# Supplementary Note: Side-Chain Replacements in a Minibinder Against a Plasmid Mobilization Protein

## Target and site

The target is a plasmid mobilization protein from unclassified bacteria, of a family that helps plasmids move between cells; the chain used may be a single domain.

Target sequence: MKAENDKKDKNTSVSMTAEDFAVIKQNAQERGLKISPYLVECGVHRQDSMNPEKRAKLQNLVNRACMIVEESSPEMVDEIRKEAAEIWS

The binder is a 63-residue minibinder that lays two helices across the target.

Starting binder sequence: SPHLTDKERSVALVVLRVILQHRKKGVSDRTKRQIDSLARDLIRLMLGNGVAEAEVRAVVAAN

Predicted starting complex, target first:
């Protein structure tokens, strides 16, 4: 199958220290990625959103979900809050 | 960045699953409408911020 939208036709060389390479390789492995696609992902989607407005929108949706569910299923609220705890703390 | 972090994505998908499971519990028509509105807003946020459509559809199909 020919992937007409496959645009992997841009190449660049990146130099780094051995220590930096080892750290990047480990981080990529933790995400199940090889190094090149990991670096592309990081560059395209900068870590720790620089868009606090979008985080506030997600928090608002989470709060709405808790309000809806709390009335009759408080155990489901605990599930949501447990999952969200590391983001909001 | 226009994309959610991995943890933000995980939270969004868990919330979607939980509200859809709650919808199945015989809740009122009003609550179903609230859930449907919330699910639409949540799905729109996820799709607009880098979550794969297939991943969202899998949660919906399973619940």
């Amino acid at each position: 199958m020919k992937a007409e939208n496959d645009k992997k036709d841009k190449n660049t060389s990146v130099s780094m220290t051995a220590e930096d390479f080892a750290v990047i390789k480990q981080n990529a492995q933790e995400r199940g990625l090889k190094i090149s696609p990991y670096l592309v992902e990081c560059g395209v989607h900068r870590q720790d959103s620089m868009n606090p407005e979008k985080r506030a929108k997600l928090q608002n949706l989470v709060n709405r979900a808790c309000m809806i569910v709390e009335e009759s299923s408080p155990e489901m609220v605990d599930e949501i809050r447990k999952e969200a705890a590391e983001i909001w703390s | 960045s226009p994309h959610l972090t991995d943890k933000e994505r995980s939270v969004a998908l868990v919330v979607l699953r939980v509200i859809l499971q709650h919808r199945k519990k015989g809740v009122s028509d009003r609550t179903k409408r609230q859930i449907d509105s919330l699910a639409r807003d949540l799905i729109r946020l996820m799709l607009g911020n880098g979550v794969a459509e297939a991943e969202v559809r899998a949660v919906v199909a399973a619940n």

The site on the target is mostly helical. Its greasy floor is formed by L58, L61, V62, A65, I68 and V69, continuing to M76, I80, A84, I87 and W88. Charge frames it: K54, K57 and R64 on one side, E79, E83 and E86 on the other, with S72 and S73 between. In the starting binder, helix 1 covers the acidic side and helix 2 the basic side.

All structures and binding effects described here are computed predictions; none has been measured at the bench. Each candidate is compared with the current lead, which at first is the starting binder.

## S1P/H22D

This candidate changes two binder residues. S1, in the leading loop, only grazes the target near K54. H22, late in helix 1, rests on the target's V69 and hydrogen-bonds to S73.

The pair is a poorer predicted binder, and the current lead stays. P1 finds no lasting contact. D22 hydrogen-bonds to both S72 and S73 but gives up V69, perhaps because its side chain is short and charged.

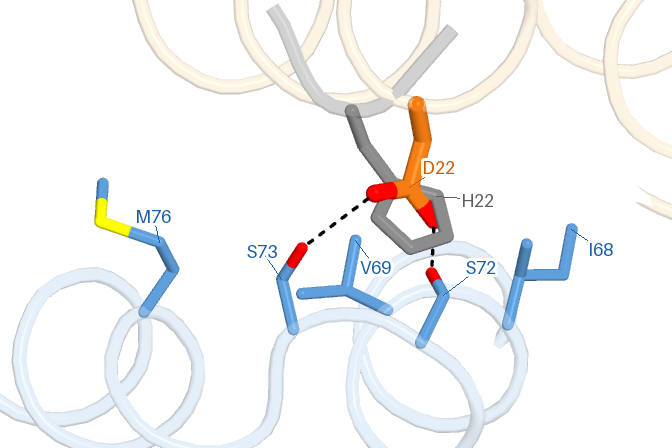
Close-up of H22D, with the old side chain in gray, the new one in orange and target residues I68, V69, S72, S73 and M76 in blue. Throughout, dashed lines are the polar contacts of just the one model drawn; the text counts only contacts that most of the models share.

## H22E/L45F

Position 22 changes again, this time to glutamate, together with L45. That leucine, on helix 2 of the binder, packs against the target's L58 and L61.

This candidate is a better predicted binder and becomes the current lead. E22 keeps V69 while hydrogen-bonding to S72 and S73. F45 holds L58 and L61 and spreads onto K54 and K57, as a broad aromatic ring plausibly can. The two replacements arrive together, so neither earns the credit alone.

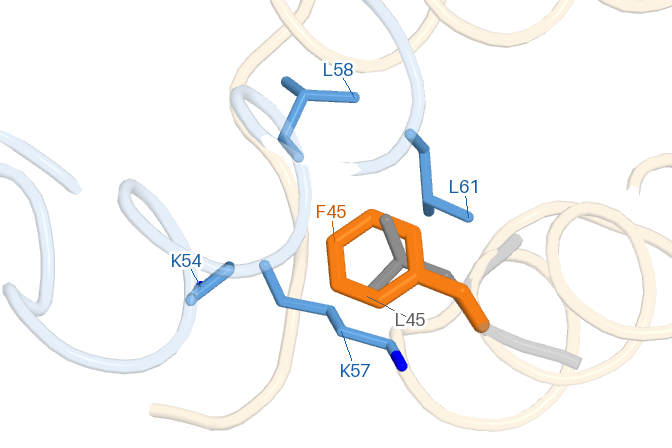
Close-up of L45F beside target residues K54, K57, L58 and L61.

## V11L/V14F

Both replacements enlarge greasy residues on helix 1 of the binder. V11 packs on the target's E83, A84 and I87; V14 touches only E83.

Predicted affinity is higher, and the double replacement is carried forward. L11 retains its old contacts and adds V62 and W88, while F14 now lies on E79 and I80. R17 loses its salt bridge with E79, so extra nonpolar contact probably outweighs that charge pair.

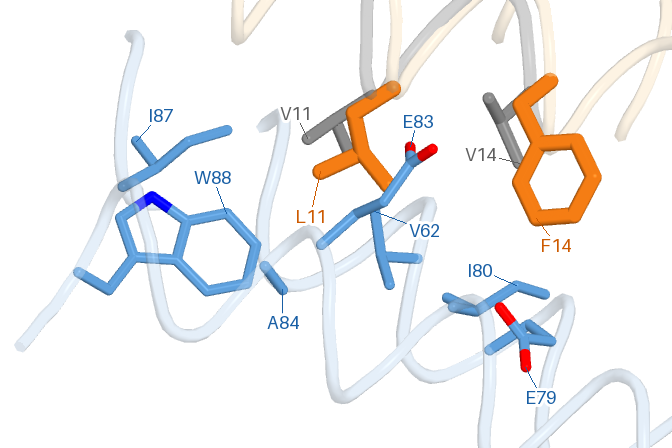
Close-up of V11L and V14F with target residues V62, E79, I80, E83, A84, I87 and W88.

## L11I/F45P

L11 now spans the target's V62, E83, A84, I87 and W88, and F45 covers K54, K57, L58 and L61. Here the first becomes isoleucine and the second proline.

The candidate is expected to be a much weaker binder, so the current lead is kept. I11 loses V62 and W88, but P45 loses every steady contact. Proline also tends to disrupt helices, which makes it the likelier culprit, though the pair does not prove this.

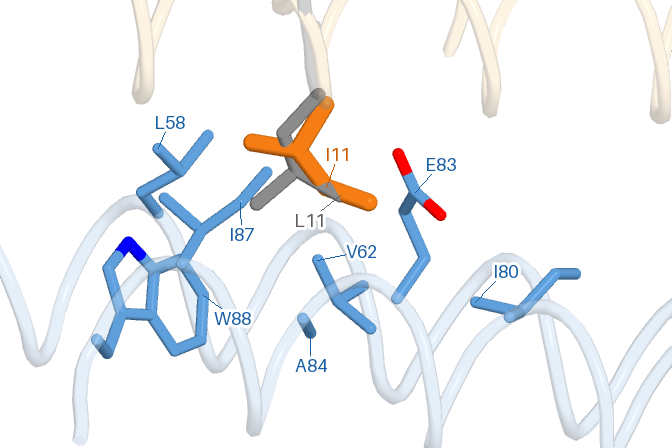
Close-up of L11I with target residues L58, V62, I80, E83, A84, I87 and W88.

## L4I/I19V

L4, in the binder's leading loop, makes no steady contact. I19, on helix 1, packs on the target's A65.

Together the replacements are predicted to be harmless: the candidate matches the current lead, which is not replaced. I4 reaches K54, and V19 still meets A65. Valine is only slightly smaller than isoleucine, which may be why so little changes.

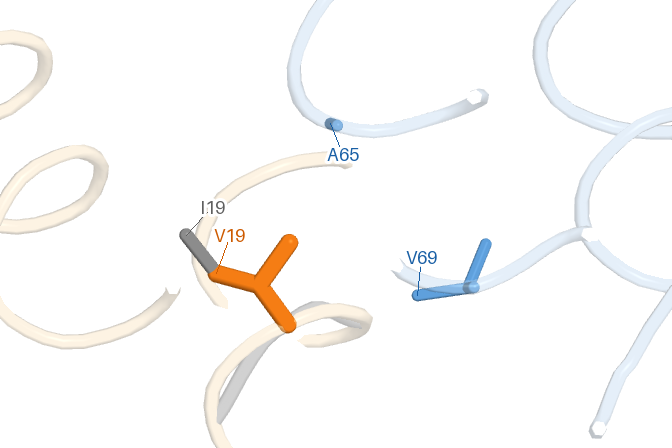
Close-up of I19V with target residues A65 and V69.

## V15G/L42F

V15, on helix 1 of the binder, packs on the target's I80. L42, on helix 2, packs on L61.

Predicted affinity is essentially unchanged, and the current lead remains. G15 has no side chain to offer I80, whereas F42 keeps L61 and adds A65. A loss on one helix may be offset by a gain on the other, but the pair cannot show whether either matters.

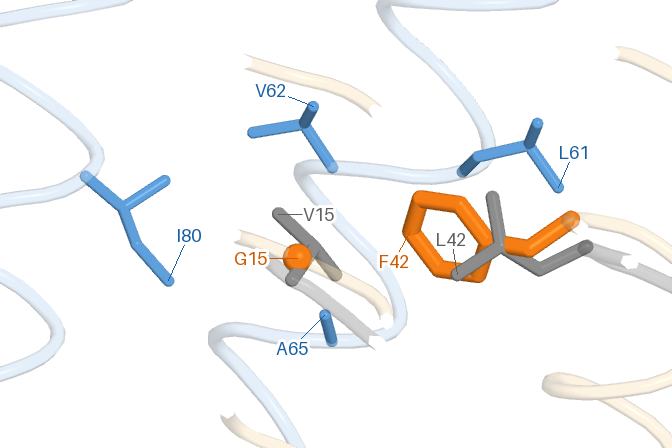
Close-up of L42F and V15G with target residues L61, V62, A65 and I80.

## F14K/I19R

Two greasy residues on helix 1 of the binder become basic. F14 lies on the target's E79 and I80, and I19 on A65.

This candidate scores far below the current lead in predicted binding and is dropped. That is instructive, because K14 forms salt bridges with E79 and E83, and R19 hydrogen-bonds to S72 and to the backbone of A65 and I68. The new polar contacts apparently do not repay the loss of nonpolar surface, including F14's hold on I80.

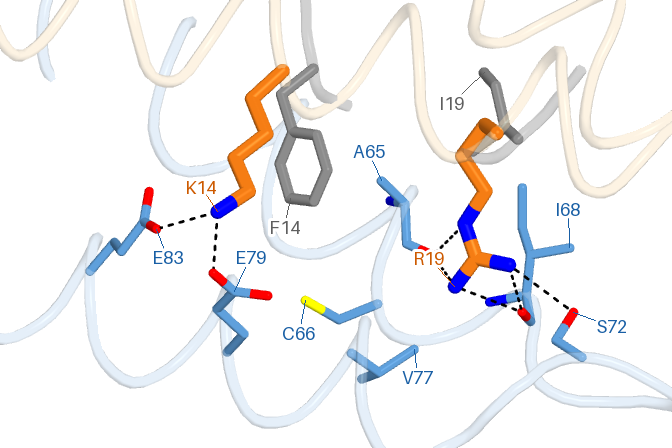
Close-up of F14K and I19R with target residues A65, C66, I68, S72, V77, E79 and E83.

## E8D/F45G

E8, near the start of the binder's helix 1, packs on the target's L58 and I87. F45 again covers K54, K57, L58 and L61.

The pair is predicted to be strongly harmful, and the current lead stands. D8 is well occupied, with a salt bridge to R55, a hydrogen bond to W88 and packing on M50 and L58. G45 touches nothing steadily, so the missing aromatic ring is the more probable cause.

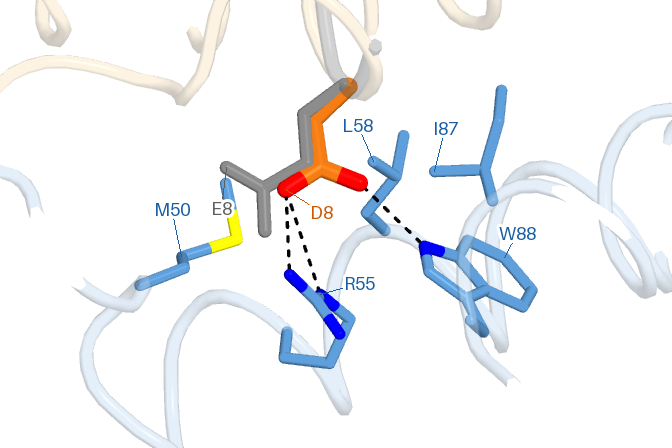
Close-up of E8D with target residues M50, R55, L58, I87 and W88.

## T5K/I19M

T5, in the binder's leading loop, packs on the target's D48, and I19 packs on A65.

This candidate is a poorer predicted binder, so nothing is carried forward. K5 has no steady contact despite the acidic neighbor. M19 keeps A65 and gains I68, while F14 loses E79 and V15 loses I80. These shifts do not clearly explain the result.

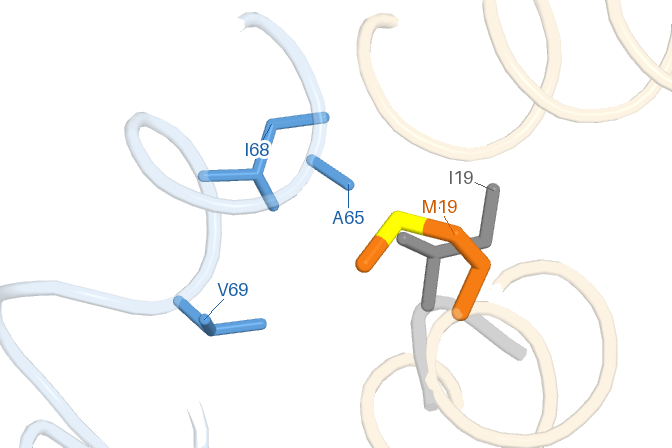
Close-up of I19M with target residues A65, I68 and V69.

## Q34M/G48A

Q34 sits on helix 2 of the binder against the target's I68. G48, farther along that helix, has no steady contact.

The candidate is level with the current lead in predicted affinity and does not displace it. M34 still packs on I68, and A48 remains clear of the target. With the main contact preserved, a flat outcome is unsurprising.

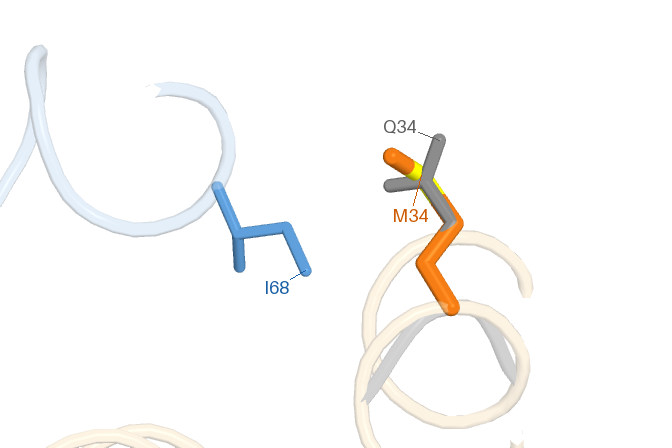
Close-up of Q34M with target residue I68.

## E8A/I19D

E8 packs on the target's L58 and I87, and I19 on A65. Both belong to helix 1 of the binder.

Binding is predicted to be about as strong as before, and the current lead is retained. A8 swaps its old contacts for M50, and D19 merely grazes I68. An acidic residue facing a greasy patch might be expected to hurt; the contacts do not show why it is tolerated here.

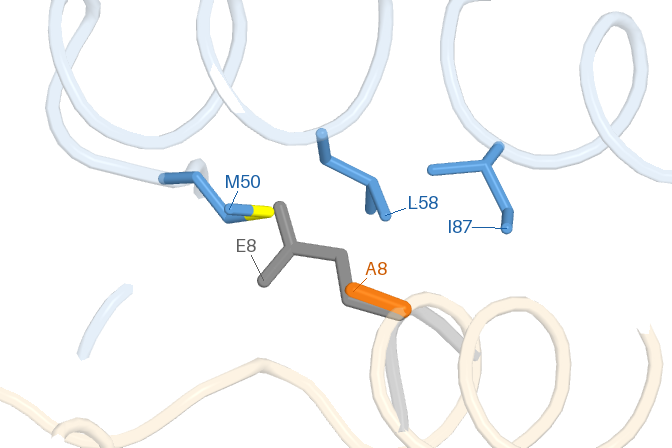
Close-up of E8A with target residues M50, L58 and I87.

## L4I/E8F

L4 in the leading loop has no steady contact, while E8 on helix 1 packs on the target's L58 and I87.

The candidate is expected to be a weaker binder, and the current lead stays in place. I4 now packs on S49, and F8 keeps L58 and I87 while adding M50. More contact, then, does not bring better predicted binding, and the contacts give no clear reason. L4I is harmless alongside I19V, which turns suspicion toward E8F.

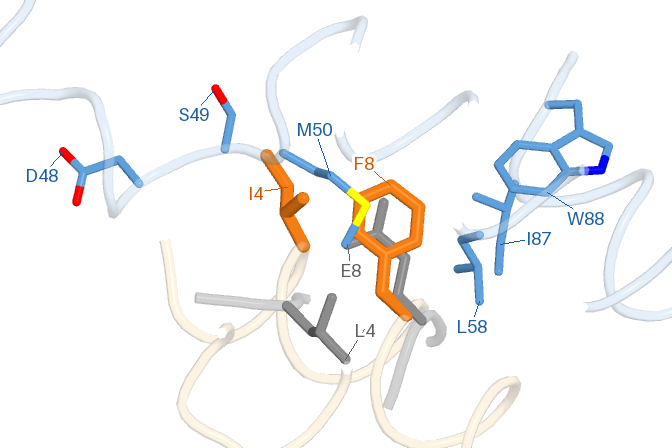
Close-up of E8F and L4I with target residues D48, S49, M50, L58, I87 and W88.

## E8R/L38V

E8 is tested with the opposite charge. Its partner, L38 on helix 2 of the binder, packs on the target's L61, R64, A65 and I68.

No real change in affinity is predicted, so the lead is unaltered. R8 keeps L58 and I87 and adds D48, though it sits near the like-charged R55. V38 drops only L61. The attraction of D48 may balance the repulsion from R55.

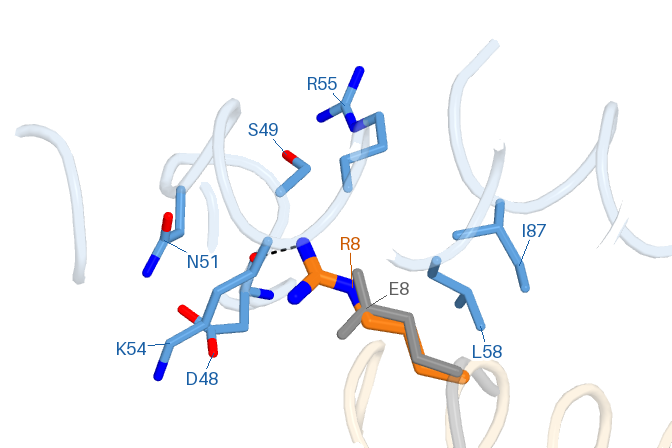
Close-up of E8R with target residues D48, S49, N51, K54, R55, L58 and I87.

## L11I/I35Y

L11 covers the target's V62, E83, A84, I87 and W88 from helix 1 of the binder. I35, on helix 2, packs on I68.

The pair is predicted to be harmless, neither improving on the lead nor falling behind it. I11 keeps only A84, yet Y35 holds I68 and adds V69. Isoleucine is still greasy, which may help position 11 tolerate it, although Y35 could be compensating.

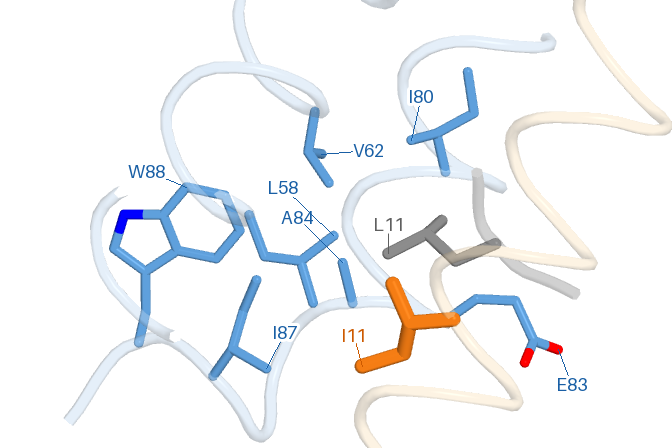
Close-up of L11I with target residues L58, V62, I80, E83, A84, I87 and W88.

## Q21N/S37D

Q21, on helix 1 of the binder, has no steady contact, and S37, on helix 2, only grazes the target's R64.

The candidate is a near match for the lead in predicted binding and leaves it in place. N21 still touches nothing. D37 comes no closer to R64 than serine does, so its negative charge probably gains little.

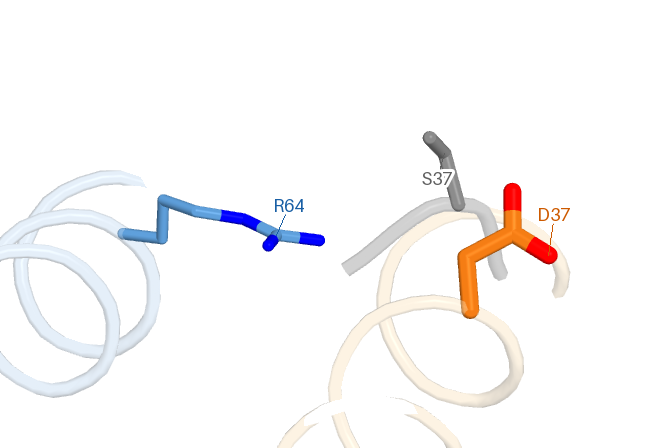
Close-up of S37D with target residue R64.

## I19V/E22Y

I19 packs on the target's A65. E22, on the same binder helix, packs on V69 and hydrogen-bonds to S72 and S73.

Predicted affinity is much lower, and the lead is kept. V19 preserves A65. Y22 holds V69, adds I68 and still hydrogen-bonds to S72, but loses S73. Since I19V is harmless beside L4I, E22Y is the likelier problem; tyrosine's bulk may suit this spot badly.

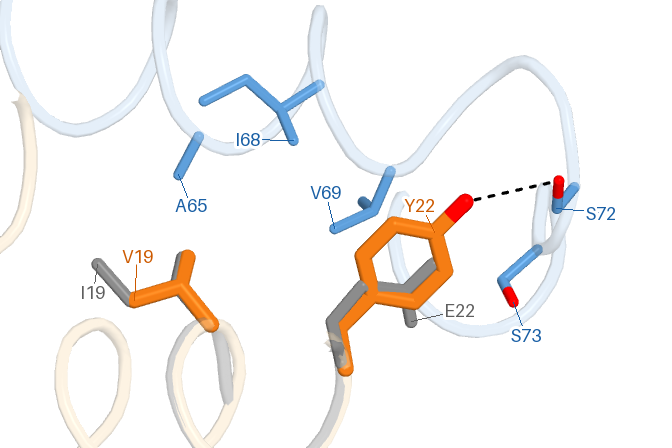
Close-up of E22Y and I19V with target residues A65, I68, V69, S72 and S73.

## P2E/L11Q

P2, in the binder's leading loop, grazes the target's K54. L11 makes its broad contact with V62, E83, A84, I87 and W88.

This candidate is expected to be a far weaker binder and is not adopted. The backbone of E2 hydrogen-bonds to K54, while Q11 keeps only V62 and I87. Putting a polar side chain into a greasy pocket is the probable cost.

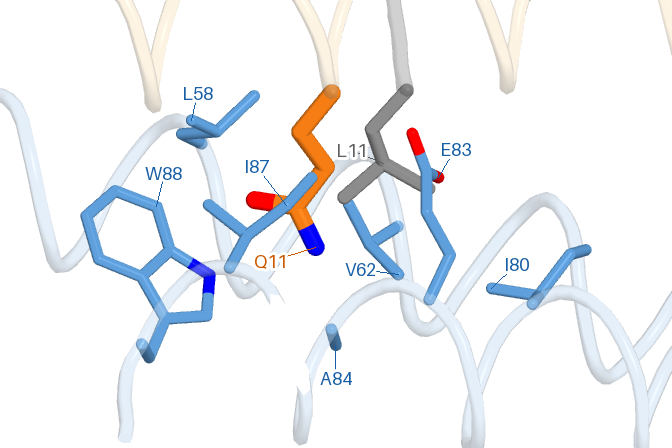
Close-up of L11Q with target residues L58, V62, I80, E83, A84, I87 and W88.

## Overall best design

The best design overall is the starting binder carrying V11L/V14F/H22E/L45F. It is predicted to bind far better than the starting binder.

Final binder sequence: SPHLTDKERSLALFVLRVILQERKKGVSDRTKRQIDSLARDLIRFMLGNGVAEAEVRAVVAAN

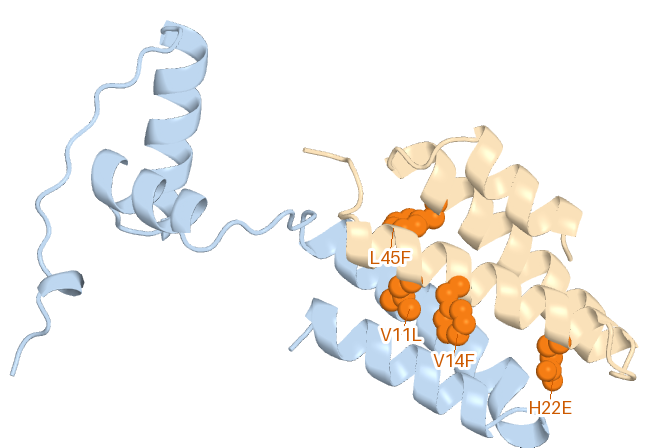
The whole final complex, with the target in pale blue, the binder in pale orange and the side chains that differ from the start as orange spheres.

## What this target wants from a binder

The predictions favor a two-helix binder that fills the target's greasy groove and uses polar groups at its rim. On helix 1, position 11 calls for a nonpolar side chain: leucine serves best, isoleucine appears tolerable, and glutamine accompanies a large loss. Position 14 favors phenylalanine against E79 and I80; lysine fares badly despite its salt bridges, though only alongside I19R.

On helix 2, position 45 favors a broad aromatic over K54, K57, L58 and L61. Proline and glycine there both coincide with large predicted losses, each in a pair. At position 22, glutamate combines V69 packing with hydrogen bonds to S72 and S73; aspartate and tyrosine both appear in poorer pairs.

Other positions are more forgiving. Position 8 accepts alanine or arginine, but phenylalanine is suspect. Position 19 accepts valine and even aspartate in some pairs, while methionine and arginine occur in losing ones. Changes at 15, 34, 35, 38 and 42 bring no predicted gain. The main things to avoid are trading greasy contact for charge at the groove, breaking helix 2 at position 45, and assuming that more contacts mean tighter binding.